Scientist: The target is a VRR-NUC domain-containing protein from Vibrio: MSLSLQQEIGLIGLAKGGHSQAYKNNPSKRRPILRERAEQVALVDWANKTTWNGILIGDFLTHVPNEGKRGPQAQKDFVELGGSKGYPDLILDIPTKKYPGLRIEMKAPEPYYSYVTSSQENWHEKLRAMGYRVEICNSYEEGKILIMDYLND

The starting binder is: SLMSELRRALRRKDFRTAHKLVKELYRNADKLSLEDFRFVVETFRILNFIVANGEQYDQYGPEFYELFDDEFYDLLERSYDEYKRRLRQ

The two are predicted to dock like this:
Amino acid sequence: MSLSLQQEIGLIGLAKGGHSQAYKNNPSKRRPILRERAEQVALVDWANKTTWNGILIGDFLTHVPNEGKRGPQAQKDFVELGGSKGYPDLILDIPTKKYPGLRIEMKAPEPYYSYVTSSQENWHEKLRAMGYRVEICNSYEEGKILIMDYLND
Amino acid sequence: SLMSELRRALRRKDFRTAHKLVKELYRNADKLSLEDFRFVVETFRILNFIVANGEQYDQYGPEFYELFDDEFYDLLERSYDEYKRRLRQ
């Protein structure tokens, strides 16, 4: 997406929060969320069928369920147990010579507009400062390439 | 022209009018230059951005969100796929 049109109409910097409650409750607005989910599911399925150096990749790839609706009790449990908004969607806990691990933020593919929330940006910065590799991934195909690039680095 | 009207609607943040105009332009997409068609595709993507950034736009009420139905998302995807096809020609 060209930044010049977003600049021209003054939209740069507006995507700082999550979706409103009204947006999340409208079934027709779930399409971008379902598309992102489909890409993540495909990447996980690929990882569960792919071996690298005798290791099944999916055995070391896990989802962090930091997003989604929670009732009041579930939200209280999330906070009390140390849940943290904005942590990346996927953890790959196979270390390399350069990095102790990989963290992947999944986003919907083009043409959907995707953005990184401020809580996500904060986590990405903290994780990189601690030496982790952290990447934003907009598709299953990008995800495969990313993981193999990471492992073979 | 409809392209000029669309540009103006976007600049004044009249997203209801932009939504109407971009659909009208897409119905006649065969008559658009590649550059104008790209602008149509970018308009669909910007409207998706507006609805996704809902906290700042909750002031529009539920009738605004009704504009972003399955037809809208189908047009978003089809226009993008068509743009990619035109680039290959």
């Amino acid at each position: 997406m060209s930044l010049s049109l977003q600049q021209e109409i003054g939209l740069i910097g507006l995507a700082k929060g999550g979706h409103s409650q009204a947006y999340k409750n409208n079934p027709s607005k779930r399409r971008p969320i379902l598309r992102e989910r489909a890409e993540q599911v495909a990447l996980v399925d690929w990882a569960n069928k792919t071996t690298w150096n005798g290791i099944l990749i999916g055995d070391f790839l896990t989802h962090v369920p930091n997003e989604g609706k929670r009732g009041p009790q579930a939200q209280k449990d999330f906070v009390e147990l140390g849940g943290s908004k904005g942590y990346p969607d996927l953890i790959l806990d196979i270390p390399t010579k350069k990095y102790p691990g990989l963290r992947i933020e999944m986003k919907a593919p083009e043409p959907y507009y995707s953005y990184v929330t401020s809580s996500q940006e904060n986590w990405h910065e903290k994780l990189r400062a601690m030496g982790y590799r952290v990447e934003i991934c907009n598709s299953y195909e990008e995800g495969k390439i990313l993981i193999m690039d990471y492992l073979n680095d | 022209s409809l392209m000029s009207e669309l540009r103006r609607a976007l600049r004044r943040k009249d997203f209801r009018t932009a939504h109407k105009l971009v659909k009208e332009l897409y119905r006649n997409a065969d008559k658009l230059s590649l550059e104008d068609f790209r602008f149509v595709v970018e308009t669909f993507r910007i409207l998706n951005f507006i609805v996704a950034n809902g906290e700042q736009y909750d002031q529009y009420g539920p009738e605004f969100y009704e504009l972003f139905d399955d037809e809208f998302y189908d047009l978003l995807e089809r226009s993008y796929d068509e743009y990619k096809r035109r680039l290959r020609q």

Colleague: All structures and binding effects here are computed estimates, untested by experiment.

Scientist: In which direction does R45Q+D74P push binding?

Colleague: Downward, in the prediction. Binder R45, in helix 3, forms a salt bridge with target E110 and hydrogen-bonds to the backbone of target P111. Binder D74, in helix 5, pairs with target R31. The changes remove both charges, and proline may distort the helix. No reliable pose emerges, and either change could be responsible.

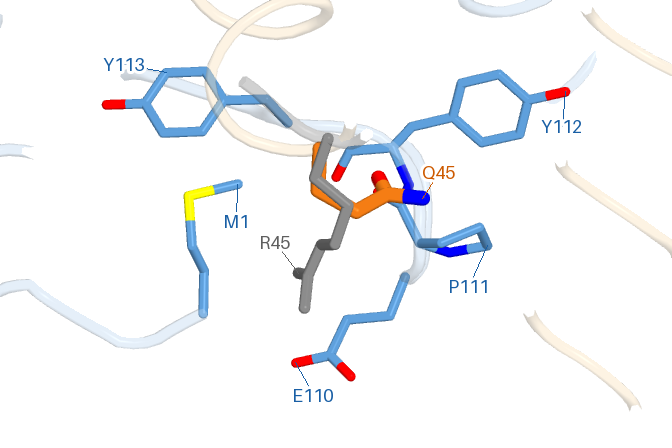
R45Q laid onto the parent's pose, with the old side chain gray, the new one orange, and target M1 and E110 to Y113 blue. The close-ups each come from a single predicted structure, whose polar contacts are dashed; the discussion ignores those that don't recur across predictions.

Scientist: What does D70Y do to complex formation?

Colleague: It is predicted to disfavour it. Binder D70, in helix 5, also pairs with target R31. Tyrosine replaces that small acid with a bulky neutral ring that may be hard to accommodate, though the pose is too uncertain to tell.

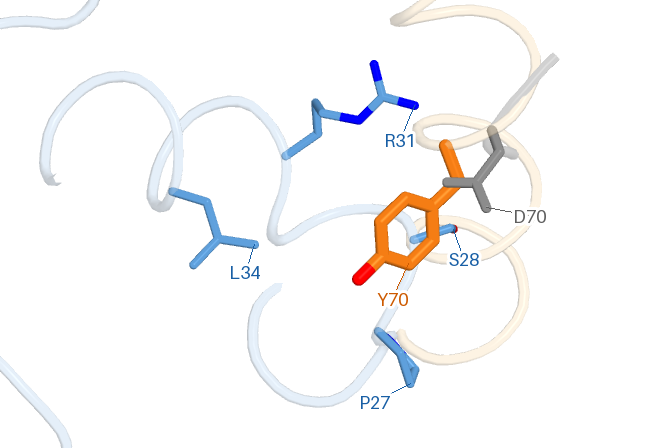
D70Y laid onto the parent's pose, near target P27, S28, R31 and L34.

Scientist: How does Y80I alter recognition of the target?

Colleague: Predicted recognition worsens. Binder Y80, in helix 5, rests against target E110 and P111 and hydrogen-bonds to E110. Isoleucine lacks both the flat ring and the hydroxyl, which may be why the binder has no dependable placement.

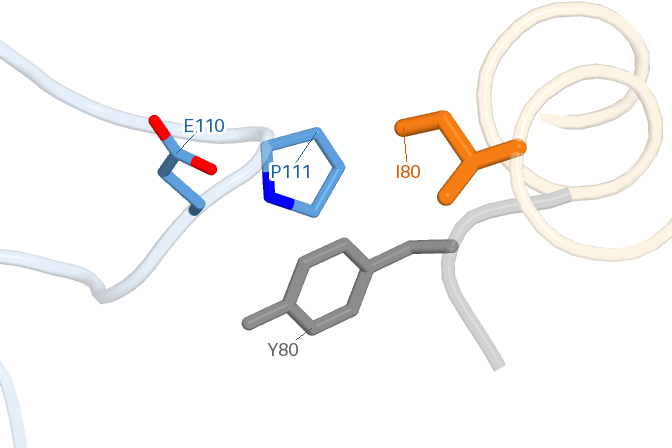
Y80I with target E110 and P111.

Scientist: Which way does Y80E move binding?

Colleague: Down, by the estimate, again without a trustworthy pose. Glutamate gives up the ring and would bring a negative charge near target E110, so it probably replaces neither the packing nor the hydrogen bond.

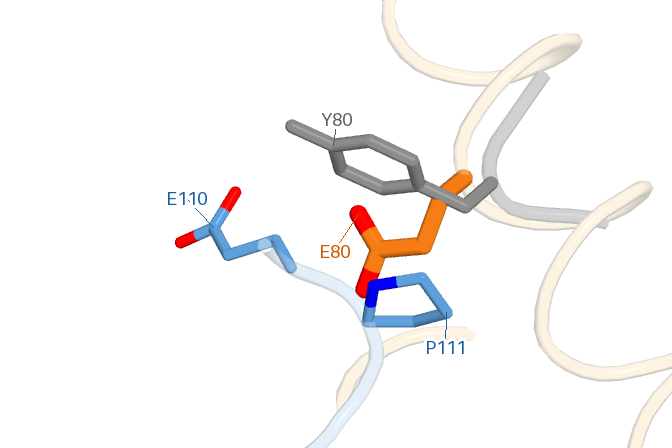
Y80E beside target E110 and P111.

Scientist: Is complex formation favoured by F49G+E77A?

Colleague: It is predicted to be disfavoured. Binder F49, in helix 3, lies against target L14 and Y113. Binder E77, in helix 5, pairs with target R31 and hydrogen-bonds to target Y112. Glycine and alanine can supply none of these side-chain interactions. The pose becomes uncertain, and the two effects cannot be separated.

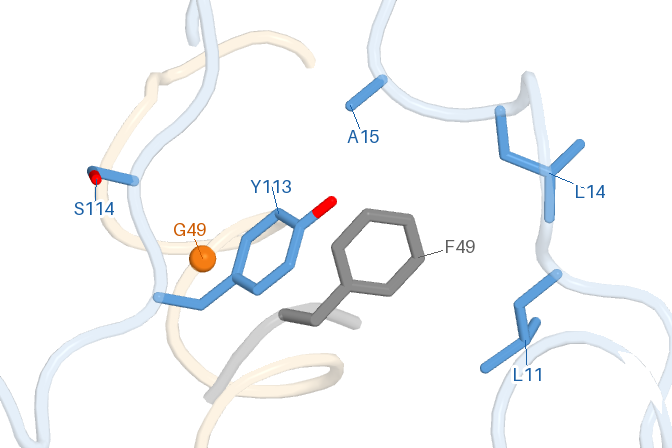
F49G laid onto the parent's pose, among target L11, L14, A15, Y113 and S114.

Scientist: What happens to recognition with L10M+A52V?

Colleague: It improves greatly in the prediction, and this design becomes the parent. Binder position 10, in helix 1, goes from no steady contact to grazing target I9. In helix 3, binder A52's backbone hydrogen bond to target H19 gives way to valine packing against target Y23. Binder E42 and R45 also gain contacts with target Y113, while some contacts with target K29 and E110 disappear. Extra hydrophobic contact may help seat helix 3, but neither change can be credited alone.

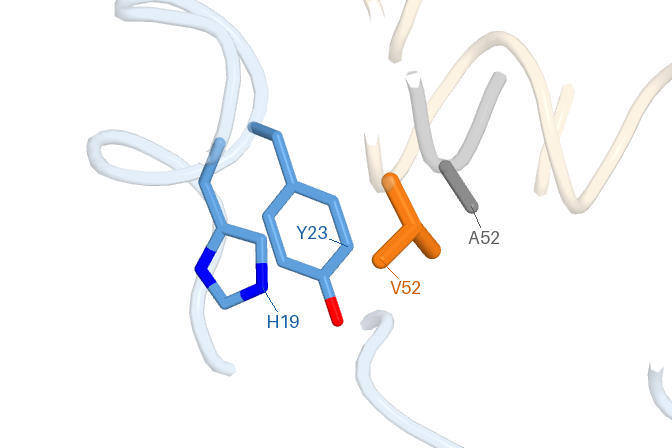
A52V with target H19 and Y23.

Scientist: In which direction does E42Q push binding?

Colleague: Sharply downward, as modelled. Binder E42, in helix 3, touches target M1 and hydrogen-bonds to target Y113. Glutamine lies against target E8 instead, the pose shifts, and binder R45 leaves Y113. The two side chains are similar in size, so the carboxylate, a stronger acceptor for a tyrosine hydroxyl, may help hold the binder in position.

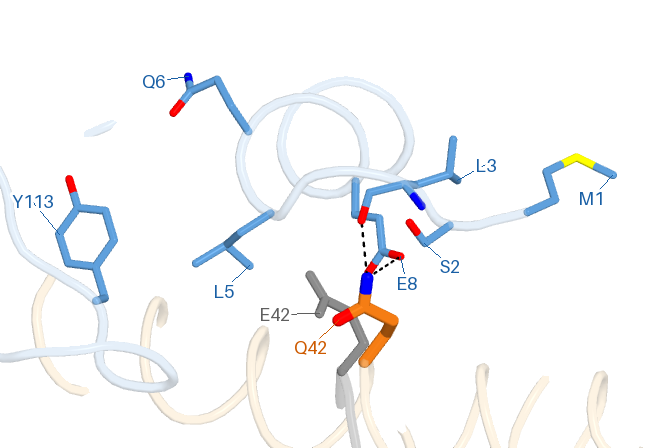
E42Q near target M1, L3, L5, E8 and Y113.

Scientist: What is expected of Y80W for complex formation?

Colleague: It is predicted to be disfavoured. Tryptophan still covers target E110 and P111, but the hydrogen bond to E110 is gone. With isoleucine and glutamate also faring worse, this suggests the site prefers tyrosine's combination of ring and hydroxyl.

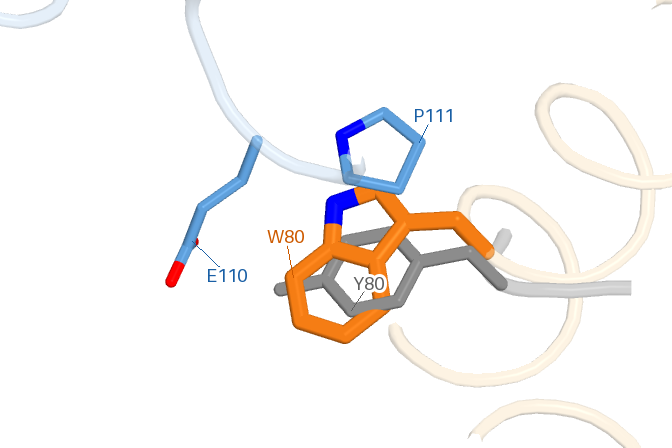
Y80W alongside target E110 and P111.

Scientist: How does F49G+Y80W alter recognition?

Colleague: Computed recognition worsens. In this parent, binder F49 nestles among target L11, A15, Y113 and Y115, whereas glycine only brushes Y113. Tryptophan again lacks the bond to target E110. Emptying a hydrophobic site looks costly, but Y80W is unfavourable alone, so the glycine's share is unclear.

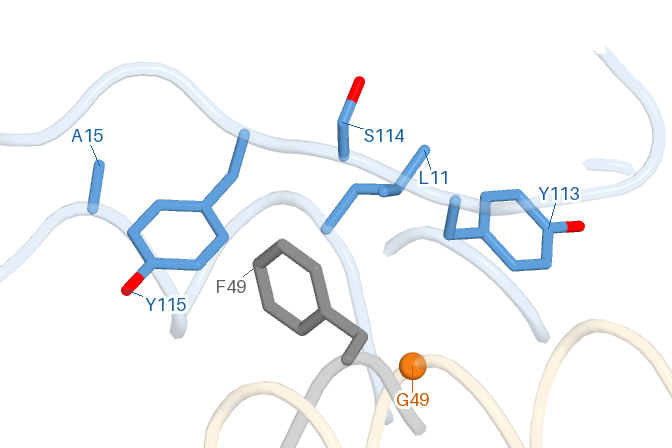
F49G among target L11, A15, Y113, S114 and Y115.

Scientist: Where does N48D+E66A take binding?

Colleague: Far downward, in the prediction. Binder position 48, in helix 3, stays against target Y112 and gains a salt bridge with target R35. In helix 4, binder E66 loses its hydrogen bond to target N26, and the alanine only skims target P27. Binder D70 also parts from target R31, and binder R45 loses its packing against target P111. The new charge pair apparently cannot offset the losses, though neither change is isolated.

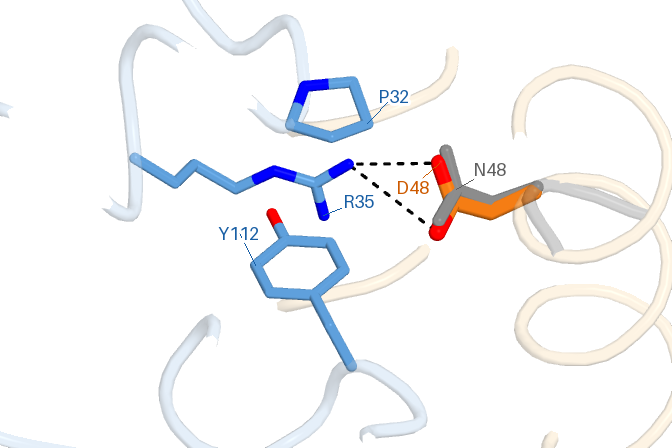
N48D with target P32, R35 and Y112.

Scientist: Does E42L+G54A favour complex formation?

Colleague: It is predicted to disfavour it. Binder L42 meets target L3 and E8 but cannot hydrogen-bond to target Y113. Binder loop residue G54 lightly touches target L14, G18 and S20, while alanine makes no steady contact. As with E42Q, the pose shifts and binder R45 leaves Y113. That fits a positioning role for the glutamate, although G54A may contribute.

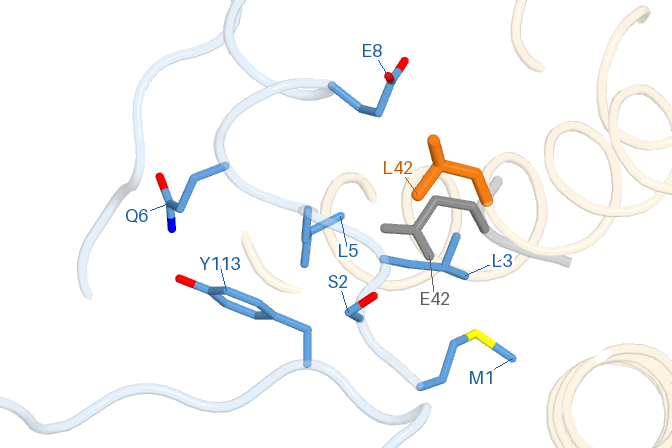
E42L near target M1, L3, L5, E8 and Y113.

Scientist: How does D70K alter recognition?

Colleague: Predicted recognition is about the same, and the parent stays. The salt bridge with target R31 becomes a close approach of like charges, while binder V52 gains a backbone hydrogen bond with target S20. The bridge thus seems dispensable in this parent. Flexible lysine may fit where tyrosine's ring did not, but those designs have different parents.

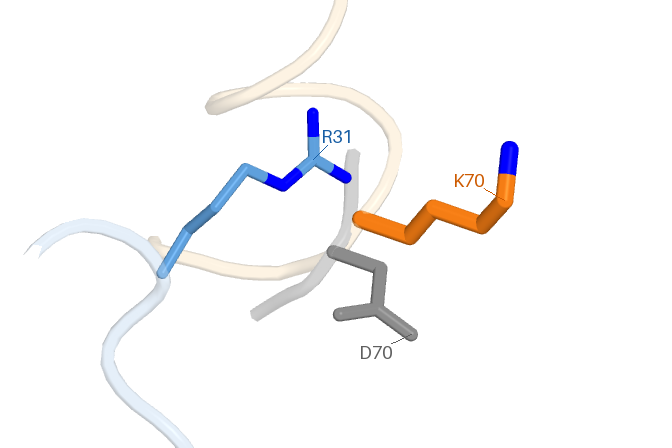
D70K beside target R31.

Scientist: In which direction does D58N+D69S push binding?

Colleague: Steeply downward, by the estimate. Both sit in binder loops. D58 lies against target S20 and Q21 and hydrogen-bonds to the Q21 backbone, while D69 just reaches target K29. Neither replacement keeps a steady contact, and binder N53 loses its hydrogen bond to target Y115. D58's fuller contacts make it the likelier cause, but the changes come together.

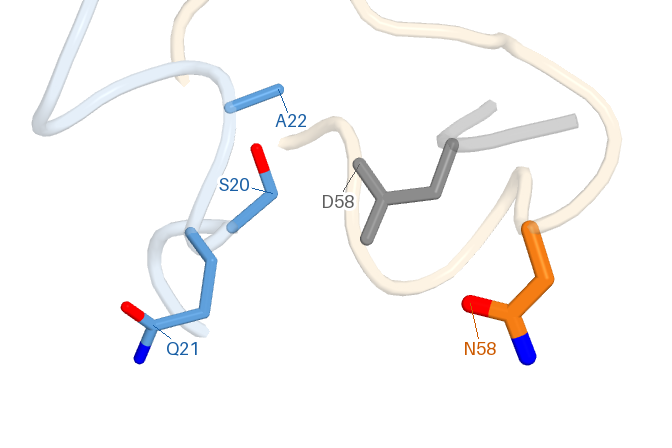
D58N near target S20, Q21 and A22.

Scientist: What does Y73H mean for complex formation?

Colleague: It is predicted to be favoured, making this the new parent. Binder Y73, in helix 5, leans on target R31, P32 and Y112. Histidine keeps R31 and hydrogen-bonds to the backbone of target S28. Binder N48 bonds to that backbone too, and binder V51's backbone bonds to target N26, while binder V52 leaves target Y23. The smaller polar ring may let this part of the target settle closer.

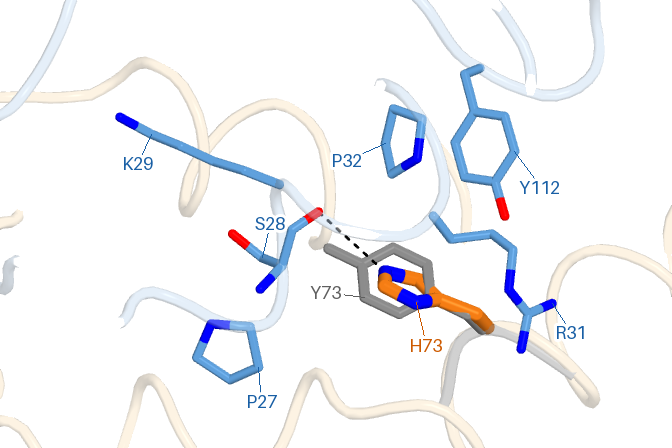
Y73H among target P27, S28, K29, R31, P32 and Y112.

Scientist: How does recognition respond to V52Y?

Colleague: It worsens in the prediction. Binder V52 now sits against target S28 and K29. Tyrosine reaches target H19, Y23 and I33 instead, and the hydrogen bonds from binder N48 to target S28 and from binder V51 to target N26 vanish. The large ring probably gains its contacts at the expense of that close fit.

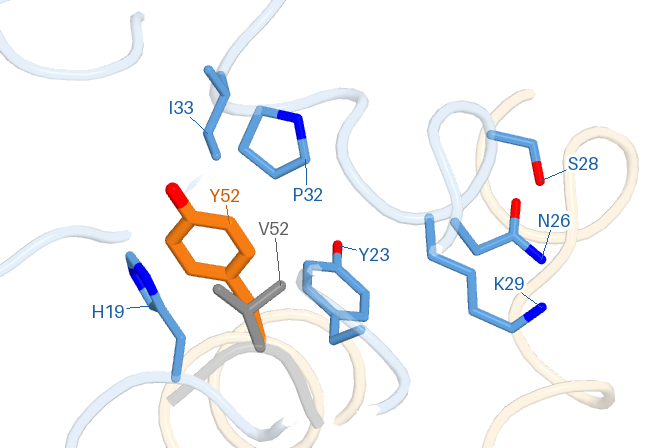
V52Y near target H19, Y23, S28, K29 and I33.

Scientist: Which way does V51A+E55L push binding?

Colleague: Upward, as modelled, and both changes are kept. At binder position 51, in helix 3, alanine retains the backbone hydrogen bond to target N26 and trades packing on target S28 for a backbone bond to it. Binder loop position 55 moves from target S20 to target L14 and A15, a nonpolar surface suited to leucine. Binder K13 also meets target I9. A closer backbone approach and added hydrophobic packing could each contribute.

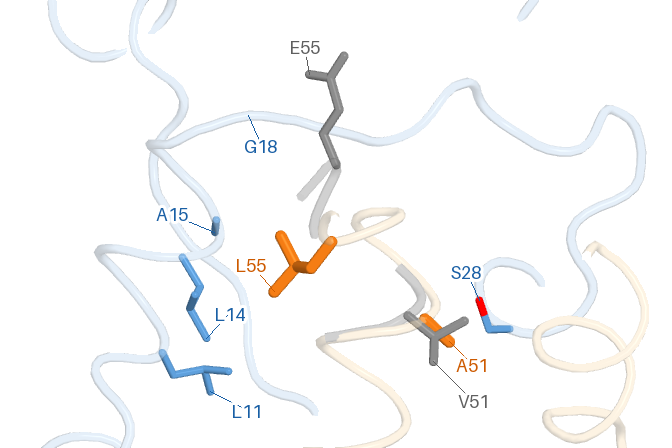
E55L and V51A, with the old binder laid onto the new pose, near target L11, L14, A15, G18 and S28.

Scientist: Which design is best overall?

Colleague: The one carrying L10M+V51A+A52V+E55L+Y73H. It has a confidently modelled interface and is predicted to bind far better than the start. Its sequence is: SLMSELRRAMRRKDFRTAHKLVKELYRNADKLSLEDFRFVVETFRILNFIAVNGLQYDQYGPEFYELFDDEFHDLLERSYDEYKRRLRQ

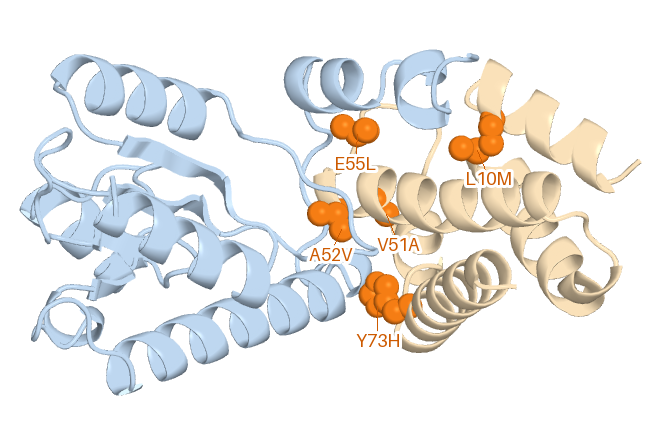
The final complex, with the target pale blue, the binder pale orange and the side chains that differ from the start as orange spheres.

Scientist: What does this target want from a binder?

Colleague: The predictions favour hydrophobic side chains along the target's surface from L5 to A15, supplied by binder I46, F49, I50 and L55, with F49 also reaching target Y113 and Y115. Around target N26 and S28, they favour compact residues at binder 51 and 52 and histidine at 73, allowing hydrogen bonds that involve the backbone.

The clearest side-chain preferences are glutamate at binder 42, for target Y113, and tyrosine at binder 80, for target E110 and P111. Binder R45 also holds target P111 and Y113. Acids at binder 70, 74 and 77 meet the target's arginines around R31, although 70 can tolerate lysine.

The predictions argue against replacing binder E42 or Y80, even with similar residues, and against tyrosine at 52 or 70. From paired changes, they more tentatively discourage glycine at 49, proline at 74, and removing the charges at 45, 58, 66, 69 or 77.